Student: How can a helical binder grip a site that mixes exposed strand backbone, greasy patches and acidic side chains? The target is a FecR family protein from Maribacter.

Target: MKIASFLYLLLFAFAASCGTNIKIKTEENYETTVLPDGSQVYLNQHSSISFQESFQPGTIKLKGEAFFEVEHGDLPFTVLTDHGEVVVLGTEFNVKTTAQQVEVDVKKGLVELRIDFNSSKIKRDSKAIYSEGEKVIKELTSDKEYRKWIRSLEKEFKKLGREVKPALKKVSKEFKKAGKTLK

Starting binder: SELKKLLQHLIRIIKYIVFFILKYLYAIRRELKKMEKTPENIEKLKIVDAYIEVMQKIRIEAERLQQKVDELQ

The predicted pose of the binder on its target:
């Protein structure tokens, strides 16, 4: 009887300490991550994403701008914004959101933008814009503007890679030097 | 503080390395899933999934550590 009560307390304590919300926020920097489903997220400056640690459901809340490379699968991947939802199954796309609008630019695959009771399917090489002032989803040919910030992110990451490389070479040299001394 | 900046930079390096390792592991996983399901290929997939599990735990802990460091004064 006492053992069962103790086990229930342990289960409650474990449940209360499990499952956290992960938040990644940027200021002047860029961030990247690989989600538990294998999807990749590139986060622009002045942006944030949040999601449950388990990534079940496969839902991510976005403020600002991010590029998504979503793993192809049977379950939907959902990006929540202040204006609506972006739902995909296996795509590469950019989402940019502000207080006034959301933009979805599709590089590969098919994306569904859901605003209230309306939805639009945006195909490869197309862009959709929803503005709160106009209450209409406009579909355009992709201008590929997201490529500019992605190139900047890649440049920053190459710089970080170059910073790490010399340190690794120096450590290798010290190991070789130490090996000769100890002989 | 200078300690805060150093910790933030070290965590950025760790996250960078983990990002590329995970990206590579999932690329291997995608290729293995396309291949014929022989006992050998199934075993390779299990090994890759085990590495992914470890690296994902490291990524999560790095994100948690980043949040705690960002809150330092």
């Amino acid at each position: 009887m006492k053992i069962a009560s103790f086990l229930y307390l342990l289960l409650f304590a474990f449940a209360a300490s499990c499952g956290t919300n992960i938040k990644i926020k940027t200021e002047e920097n860029y961030e990247t991550t690989v989600l538990p489903d294998g999807s990749q997220v590139y986060l622009n400056q002045h942006s944030s994403i949040s999601f449950q640690e388990s990534f079940q459901p496969g839902t991510i809340k976005l403020k600002g701008e991010a590029f998504f490379e979503v793993e192809h699968g049977d379950l939907p991947f959902t990006v929540l914004t202040d204006h609506g939802e972006v739902v995909v199954l296996g795509t590469e796309f950019n989402v940019k959101t502000t207080a006034q609008q959301v933009e979805v630019d599709v590089k590969k695959g098919l994306v569904e933008l859901r605003i209230d009771f309306n939805s639009s399917k945006i195909k490869r090489d197309s862009k959709a814009i929803y503005s709160e002032g106009e209450k209409v989803i406009k579909e355009l040919t992709s201008d590929k503007e997201y490529r500019k910030w992605i190139r900047s992110l890649e440049k920053e990451f190459k710089k970080l890679g170059r910073e790490v490389k010399p340190a690794l070479k120096k450590v290798s040299k010290e190991f070789k030097k130490a090996g000769k001394t100890l002989k | 503080s200078e300690l805060k900046k150093l910790l933030q930079h070290l965590i950025r390096i760790i996250k960078y390395i983990v990002f590329f390792i995970l990206k590579y592991l999932y690329a291997i996983r995608r290729e293995l899933k396309k291949m014929e399901k022989t006992p050998e290929n199934i075993e390779k997939l299990k090994i890759v999934d085990a590495y992914i599990e470890v690296m994902q735990k490291i990524r999560i802990e790095a994100e948690r550590l980043q949040q705690k460091v960002d809150e330092l004064q």

Tutor: Backbone invites hydrogen bonds, greasy patches invite burial, and acids need water or polar partners. All structures and binding effects here are computed, not measured. Substitutions and bare position numbers refer to the binder; three-letter residues are the target's unless stated otherwise.

Student: On binder helix one, position 15 pairs with Glu31, 16 meets the target helix, and 19 and 26 flank Val34. Will the target be bound less tightly after K15W+Y16M+F19W+Y26I?

Tutor: Yes, far less tightly, by prediction. No reliable pose emerges, so contacts cannot explain why.

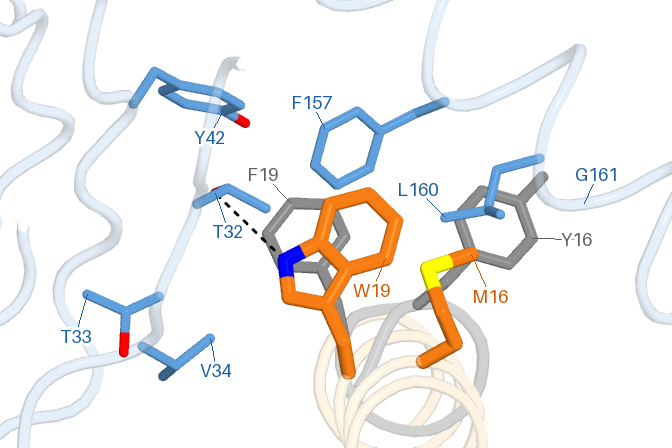
F19W and Y16M near Val34 and Phe157, with old side chains gray, new ones orange and target residues blue. Only one of the repeated predictions is pictured each time, with dashes for its possible hydrogen bonds; the discussion ignores those that don't recur across predictions.

Student: Position 19 covers Thr32 through Val34 and Tyr42, 23 touches Gln40, and 63 touches Ile22 and Ile24. Does F19Y+K23T+E63A hold on differently?

Tutor: Yes, it loses much of its predicted hold. The tyrosine trades Tyr42 for a Gln40 hydrogen bond, and both shortened side chains scarcely reach, suggesting lost packing matters.

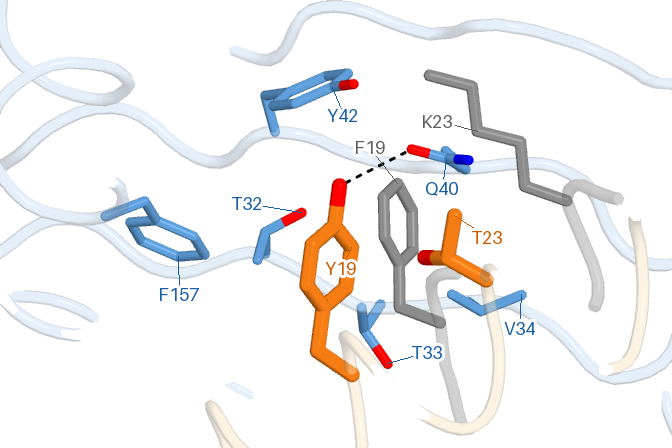
F19Y and K23T near Val34, Gln40 and Tyr42.

Student: Positions 9, 13 and 16 line the target helix, while 56 bonds to strand backbone. What's the outcome of H9Y+I13V+Y16I+Q56V?

Tutor: A large predicted reduction, with no dependable pose. Disturbing both surfaces together may be too much.

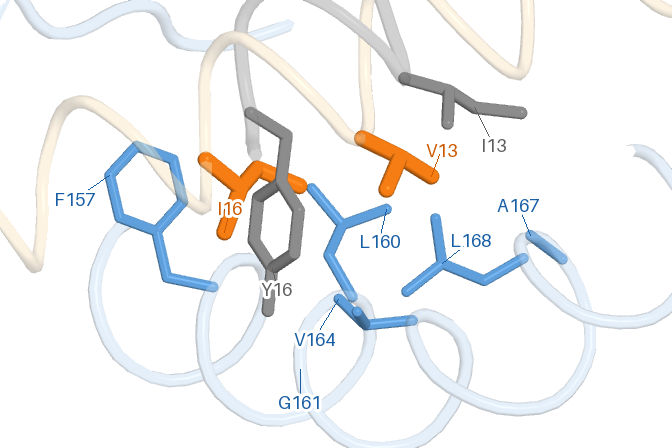
Y16I and I13V near Phe157, Leu160 and Val164.

Student: Position 16 covers Phe157, Leu160 and Gly161, 19 covers the strands, and 64 grazes Thr20. Predict how Y16N+F19T+R64F shifts affinity.

Tutor: Downward; it likely drops. Position 16 keeps only Leu160, 19 hardly reaches, and 9 loses its Glu163 bond. Small polar groups probably cannot replace the rings.

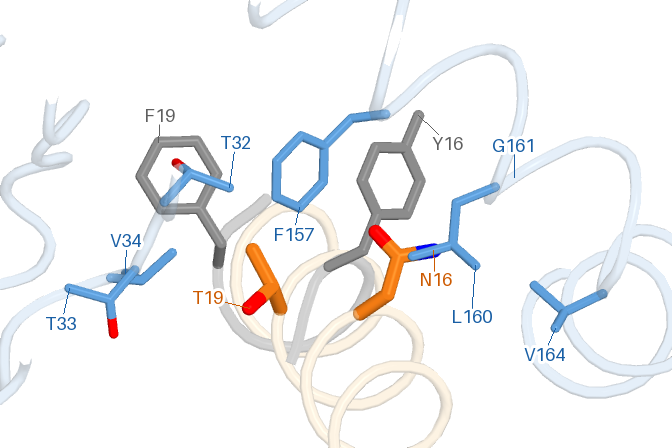
F19T and Y16N near Thr33, Val34 and Leu160.

Student: On helix two, 56 and 59 bond to Val34's backbone, and 63 meets the isoleucines. Is binding weaker after Q56Y+R59T+E63A?

Tutor: Yes, much weaker in the model. The tyrosine rests on Pro36, but the backbone bonds vanish, a plausible cost.

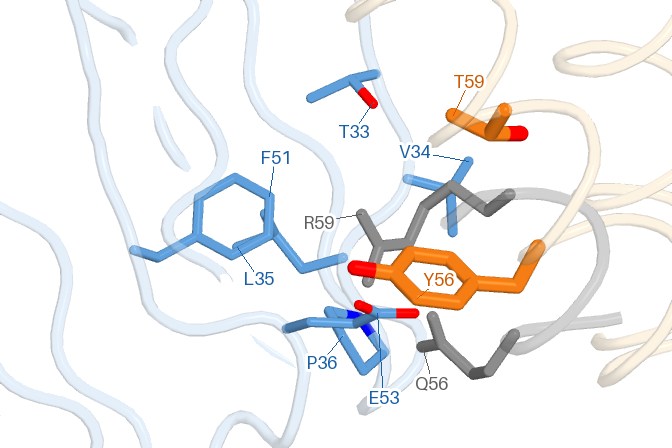
Q56Y and R59T near Thr33, Val34 and Pro36.

Student: Does F19Y+K23F+E63L, changing residues that touch Tyr42, Gln40 and the isoleucines, alter the hold?

Tutor: Yes, predicted hold falls sharply, leaving no trustworthy pose. Both F19Y variants fare badly, though neither isolates that substitution.

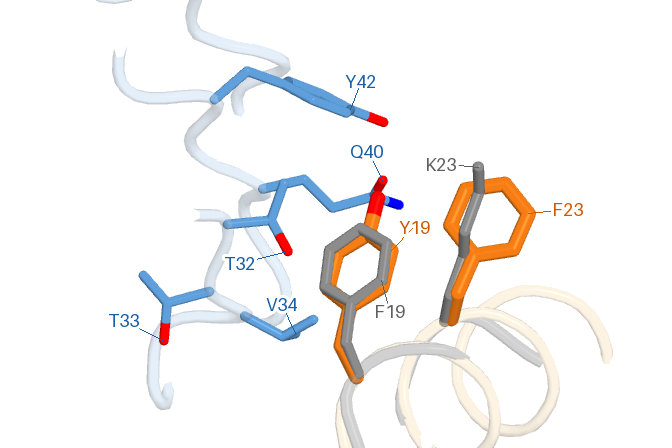
F19Y and K23F overlaid on the incumbent's pose, near Gln40 and Tyr42.

Student: Position 12 grazes Leu160, 56 bonds to backbone, 60 meets Glu53, and 63 the isoleucines. What comes of R12A+Q56V+I60A+E63D?

Tutor: A predicted reduction. Position 59 switches to Glu31 and Thr32, while alanine 60 scarcely touches. Valine's side chain cannot hydrogen-bond, which may contribute.

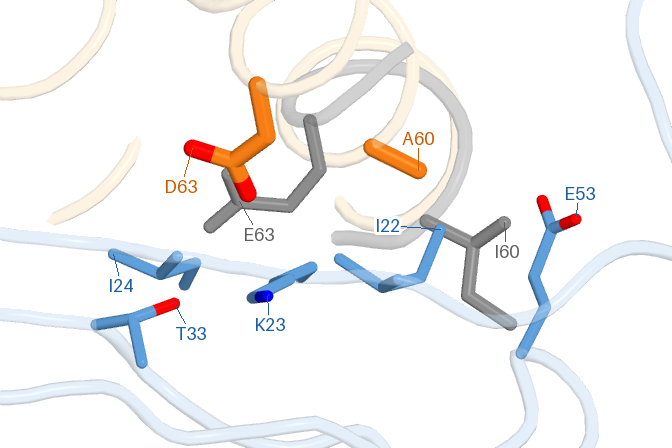
E63D and I60A near Ile22, Ile24 and Glu53.

Student: Positions 26, 56 and 67 all bond to target backbone, and 60 touches Glu53. Which way does Y26L+Q56W+I60Y+Q67Y move affinity?

Tutor: Likely downward. Tryptophan packs broadly, but the binder shifts, 26 and 67 lose their bonds, and glutamate 63 approaches Glu31. Those costs may outweigh the added packing.

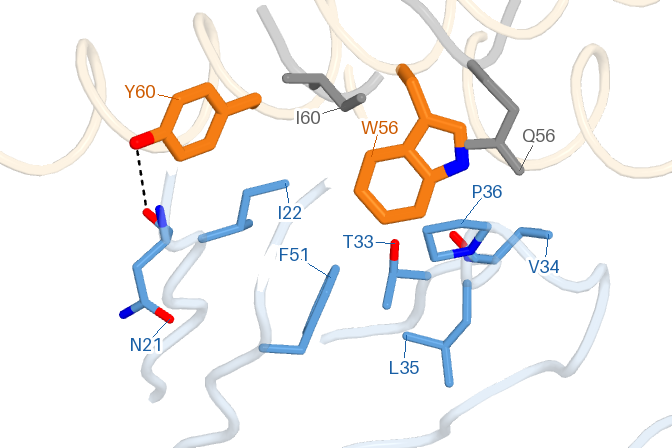
Q56W and I60Y near Ile22, Pro36 and Phe51.

Student: Positions 54 and 55 lack steady contacts, 59 bonds to Val34, and 63 meets the isoleucines. Is binding looser after V54R+M55G+R59M+E63L?

Tutor: Yes, looser by prediction. Leucine keeps the packing, but methionine loses the bond. Glycine might also destabilize the helix.

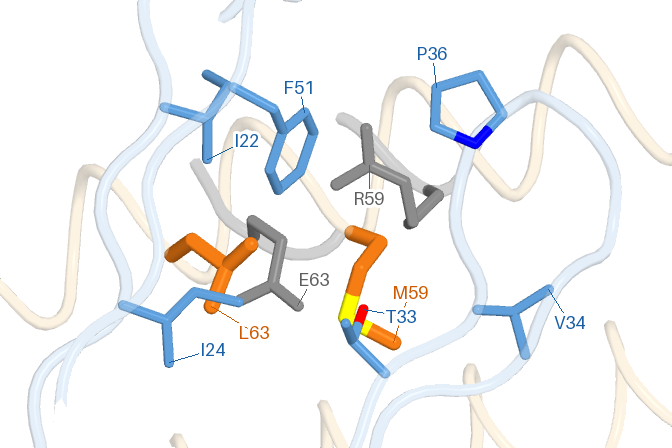
E63L and R59M near Ile22, Ile24 and Val34.

Student: Positions 56 and 59 share Val34's backbone, while 58 has no steady partner. Does Q56R+I58K+R59V hold differently?

Tutor: Yes, it is predicted to hold better and becomes the incumbent. Arginine 56 keeps the Val34 bond, lies against Pro36 and forms a salt bridge with Glu53, plausibly outweighing the bond lost at 59.

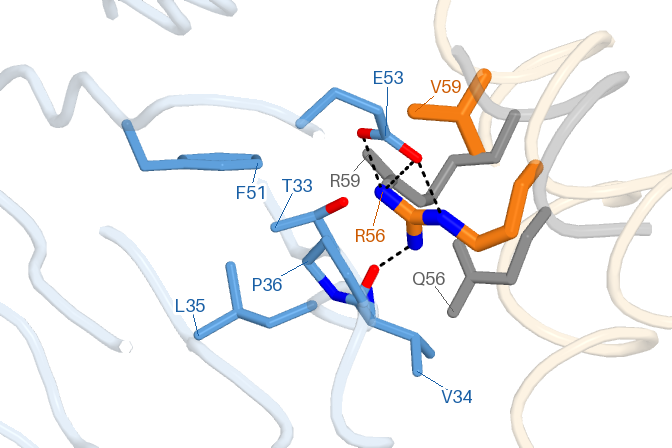
Q56R and R59V near Val34, Pro36 and Glu53.

Student: Position 15 pairs with Glu31 and 63 touches Ile24; 20 and 62 lack partners. What's the outcome of K15N+F20H+A62I+E63A?

Tutor: A predicted improvement, so all four carry forward. Asparagine bonds to Glu31 and Thr32's backbone, 12 gains Asn29, and 19 gains Gln40 and Tyr42, although 63 hardly touches. The short amide may fit the strand better, but its contribution isn't isolated.

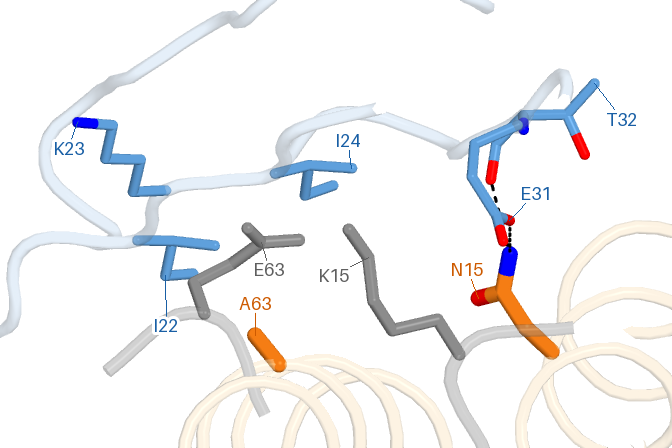
E63A and K15N near Ile24, Glu31 and Thr32.

Student: Position 6 has no steady contact, 12 touches Asn29, and 63 grazes Ile22. Predict the direction for L6I+R12Q+A63V.

Tutor: Neither; affinity is likely unchanged, and the incumbent stays. Glutamine meets Leu160, and valine's packing against both isoleucines perhaps offsets a lost bond between 66 and Glu31.

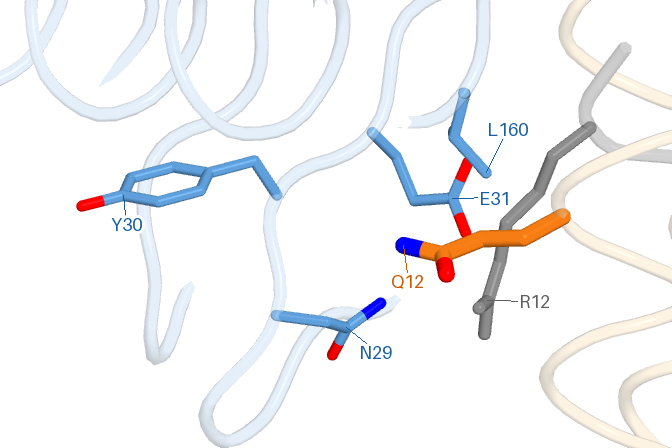
R12Q near Asn29 and Leu160.

Student: Position 12 touches Asn29, 22 and 26 cover Val34, and 30 pairs with Glu71. Will R12A+L22M+Y26L+R30H weaken binding?

Tutor: Yes, greatly, in the prediction. No pose is convincing; removing the tyrosine's hydrogen bond and the arginine's charge could contribute.

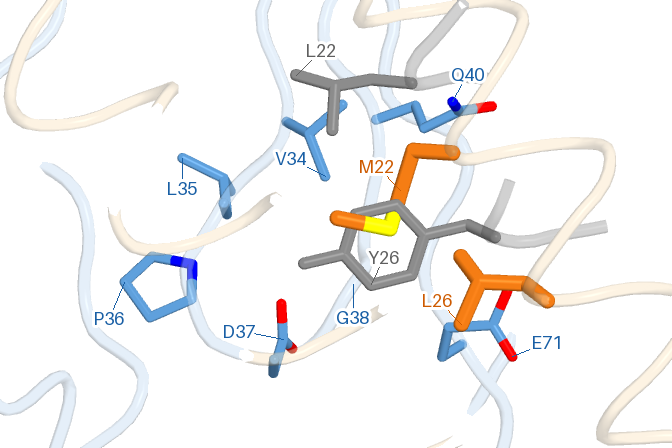
Y26L and L22M near Val34, Pro36 and Gly38.

Student: Positions 14 and 24 lack steady partners; 60 touches Thr20, Ile22 and Glu53. Does I14E+Y24E+I60S change the hold?

Tutor: Not really; predicted binding is similar, and the incumbent remains. Serine merely brushes Ile22, while glutamate 24 reaches Phe175, possibly compensating.

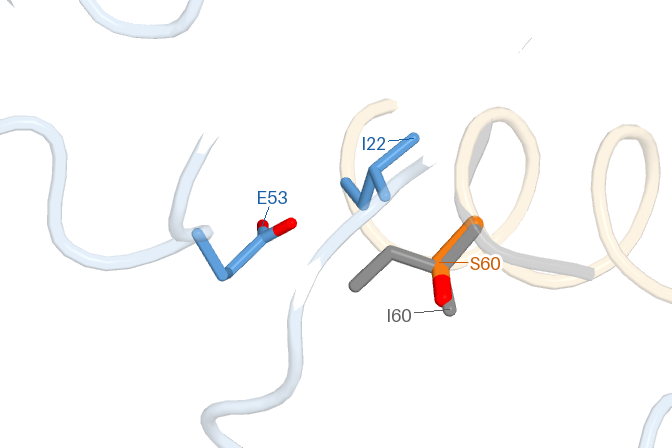
I60S near Ile22 and Glu53, with the old binder overlaid on the new pose.

Student: Position 12 touches Asn29, 15 bonds to Glu31 and Thr32, 23 meets Gln40, and 64 grazes Thr20. What follows from R12K+N15Q+K23E+R64F?

Tutor: A large predicted reduction. Glutamate bonds to Gln40, but 15 loses its bonds and 19 some packing. The longer amide may be out of register.

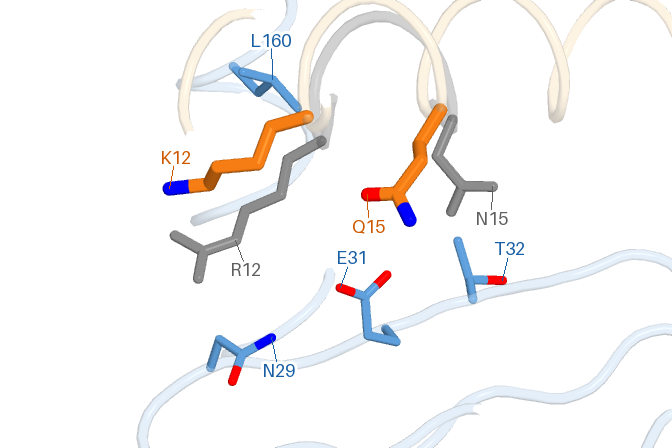
R12K and N15Q near Asn29, Glu31 and Thr32.

Student: Position 10 lacks a partner, 12 meets Asn29, and 22 meets Val34. Where does L10S+R12K+L22E send affinity?

Tutor: Likely downward. Lysine pairs with Glu156, but 15 loses Thr32. Glutamate still lies against greasy Val34, probably a poor home for charge.

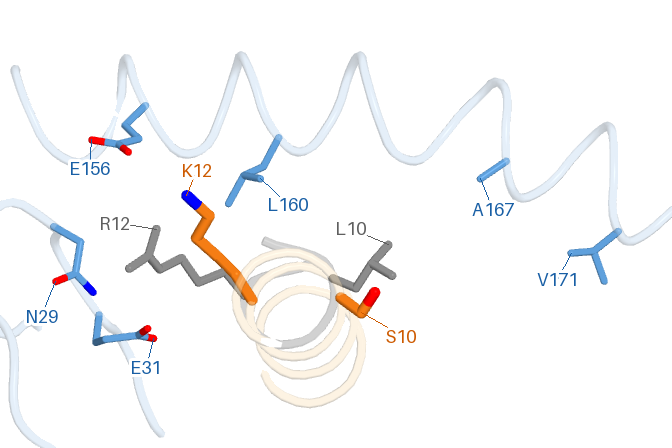
R12K and L10S near Asn29, Glu156 and Leu160.

Student: With 12 on Asn29, 22 on Val34 and 59 grazing Thr33, is binding less tight after R12N+L22H+V59L?

Tutor: Yes, far less, as modelled, without a settled pose. Polarity at 22 is again a suspect, though unproven.

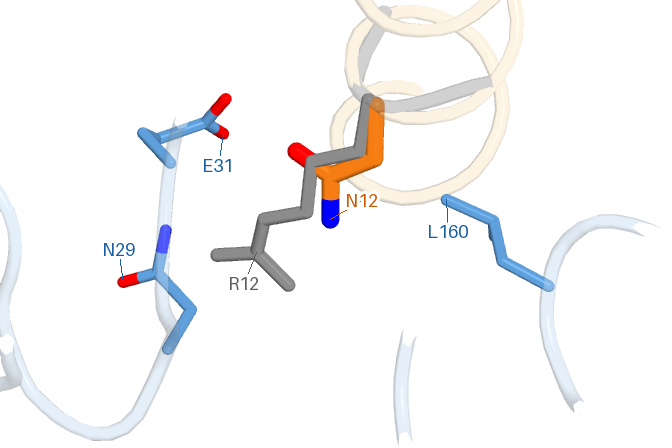
R12N overlaid on the incumbent's pose, near Asn29 and Leu160.

Student: Position 15 bonds to Glu31 and Thr32, and 56 pairs with Glu53; 67 and 72 have no steady contacts here. Does N15T+R56Q+Q67D+L72M hold differently?

Tutor: Yes, its expected hold is far weaker. Glutamine bonds to backbone but forfeits the salt bridge, and threonine only brushes its partners. Both losses probably matter.

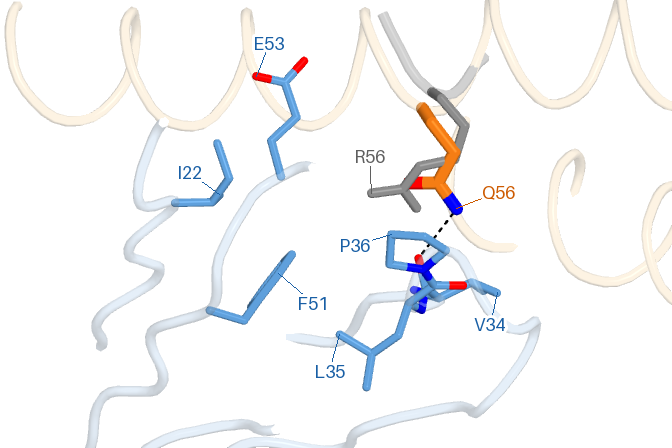
R56Q near Val34, Leu35 and Glu53.

Student: Which design comes out best?

Tutor: The one carrying K15N+F20H+Q56R+I58K+R59V+A62I+E63A. It is predicted to bind far better than the start, with a confidently modelled interface.

Final binder: SELKKLLQHLIRIINYIVFHILKYLYAIRRELKKMEKTPENIEKLKIVDAYIEVMRKKVIEIARLQQKVDELQ

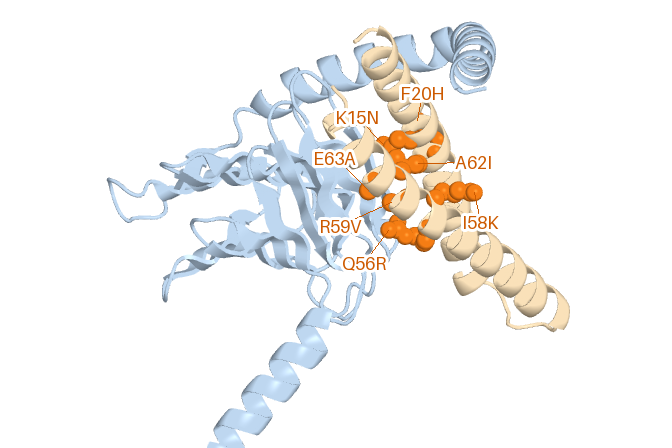
The final complex, with the target pale blue, the binder pale orange and substituted side chains as orange spheres.

Student: What does this target want from a binder?

Tutor: The predictions favor aromatic cover from helix one: the binder's Tyr16 against the target helix, and its Phe19 and Tyr26 across the strands, with a nonpolar leucine at 22 on Val34. Around that, they favor polar groups of the right reach: asparagine at 15 and arginine at 56, each engaging both an acid and backbone, with histidine 9 and arginine 30 retained beside Glu163 and Glu71. Positions 12, 60 and 63 look more forgiving.

Because substitutions come in groups, these preferences are inferences. Still, the predictions argue against replacing those aromatics, putting polarity at 22, or trading backbone hydrogen bonds for bulk alone.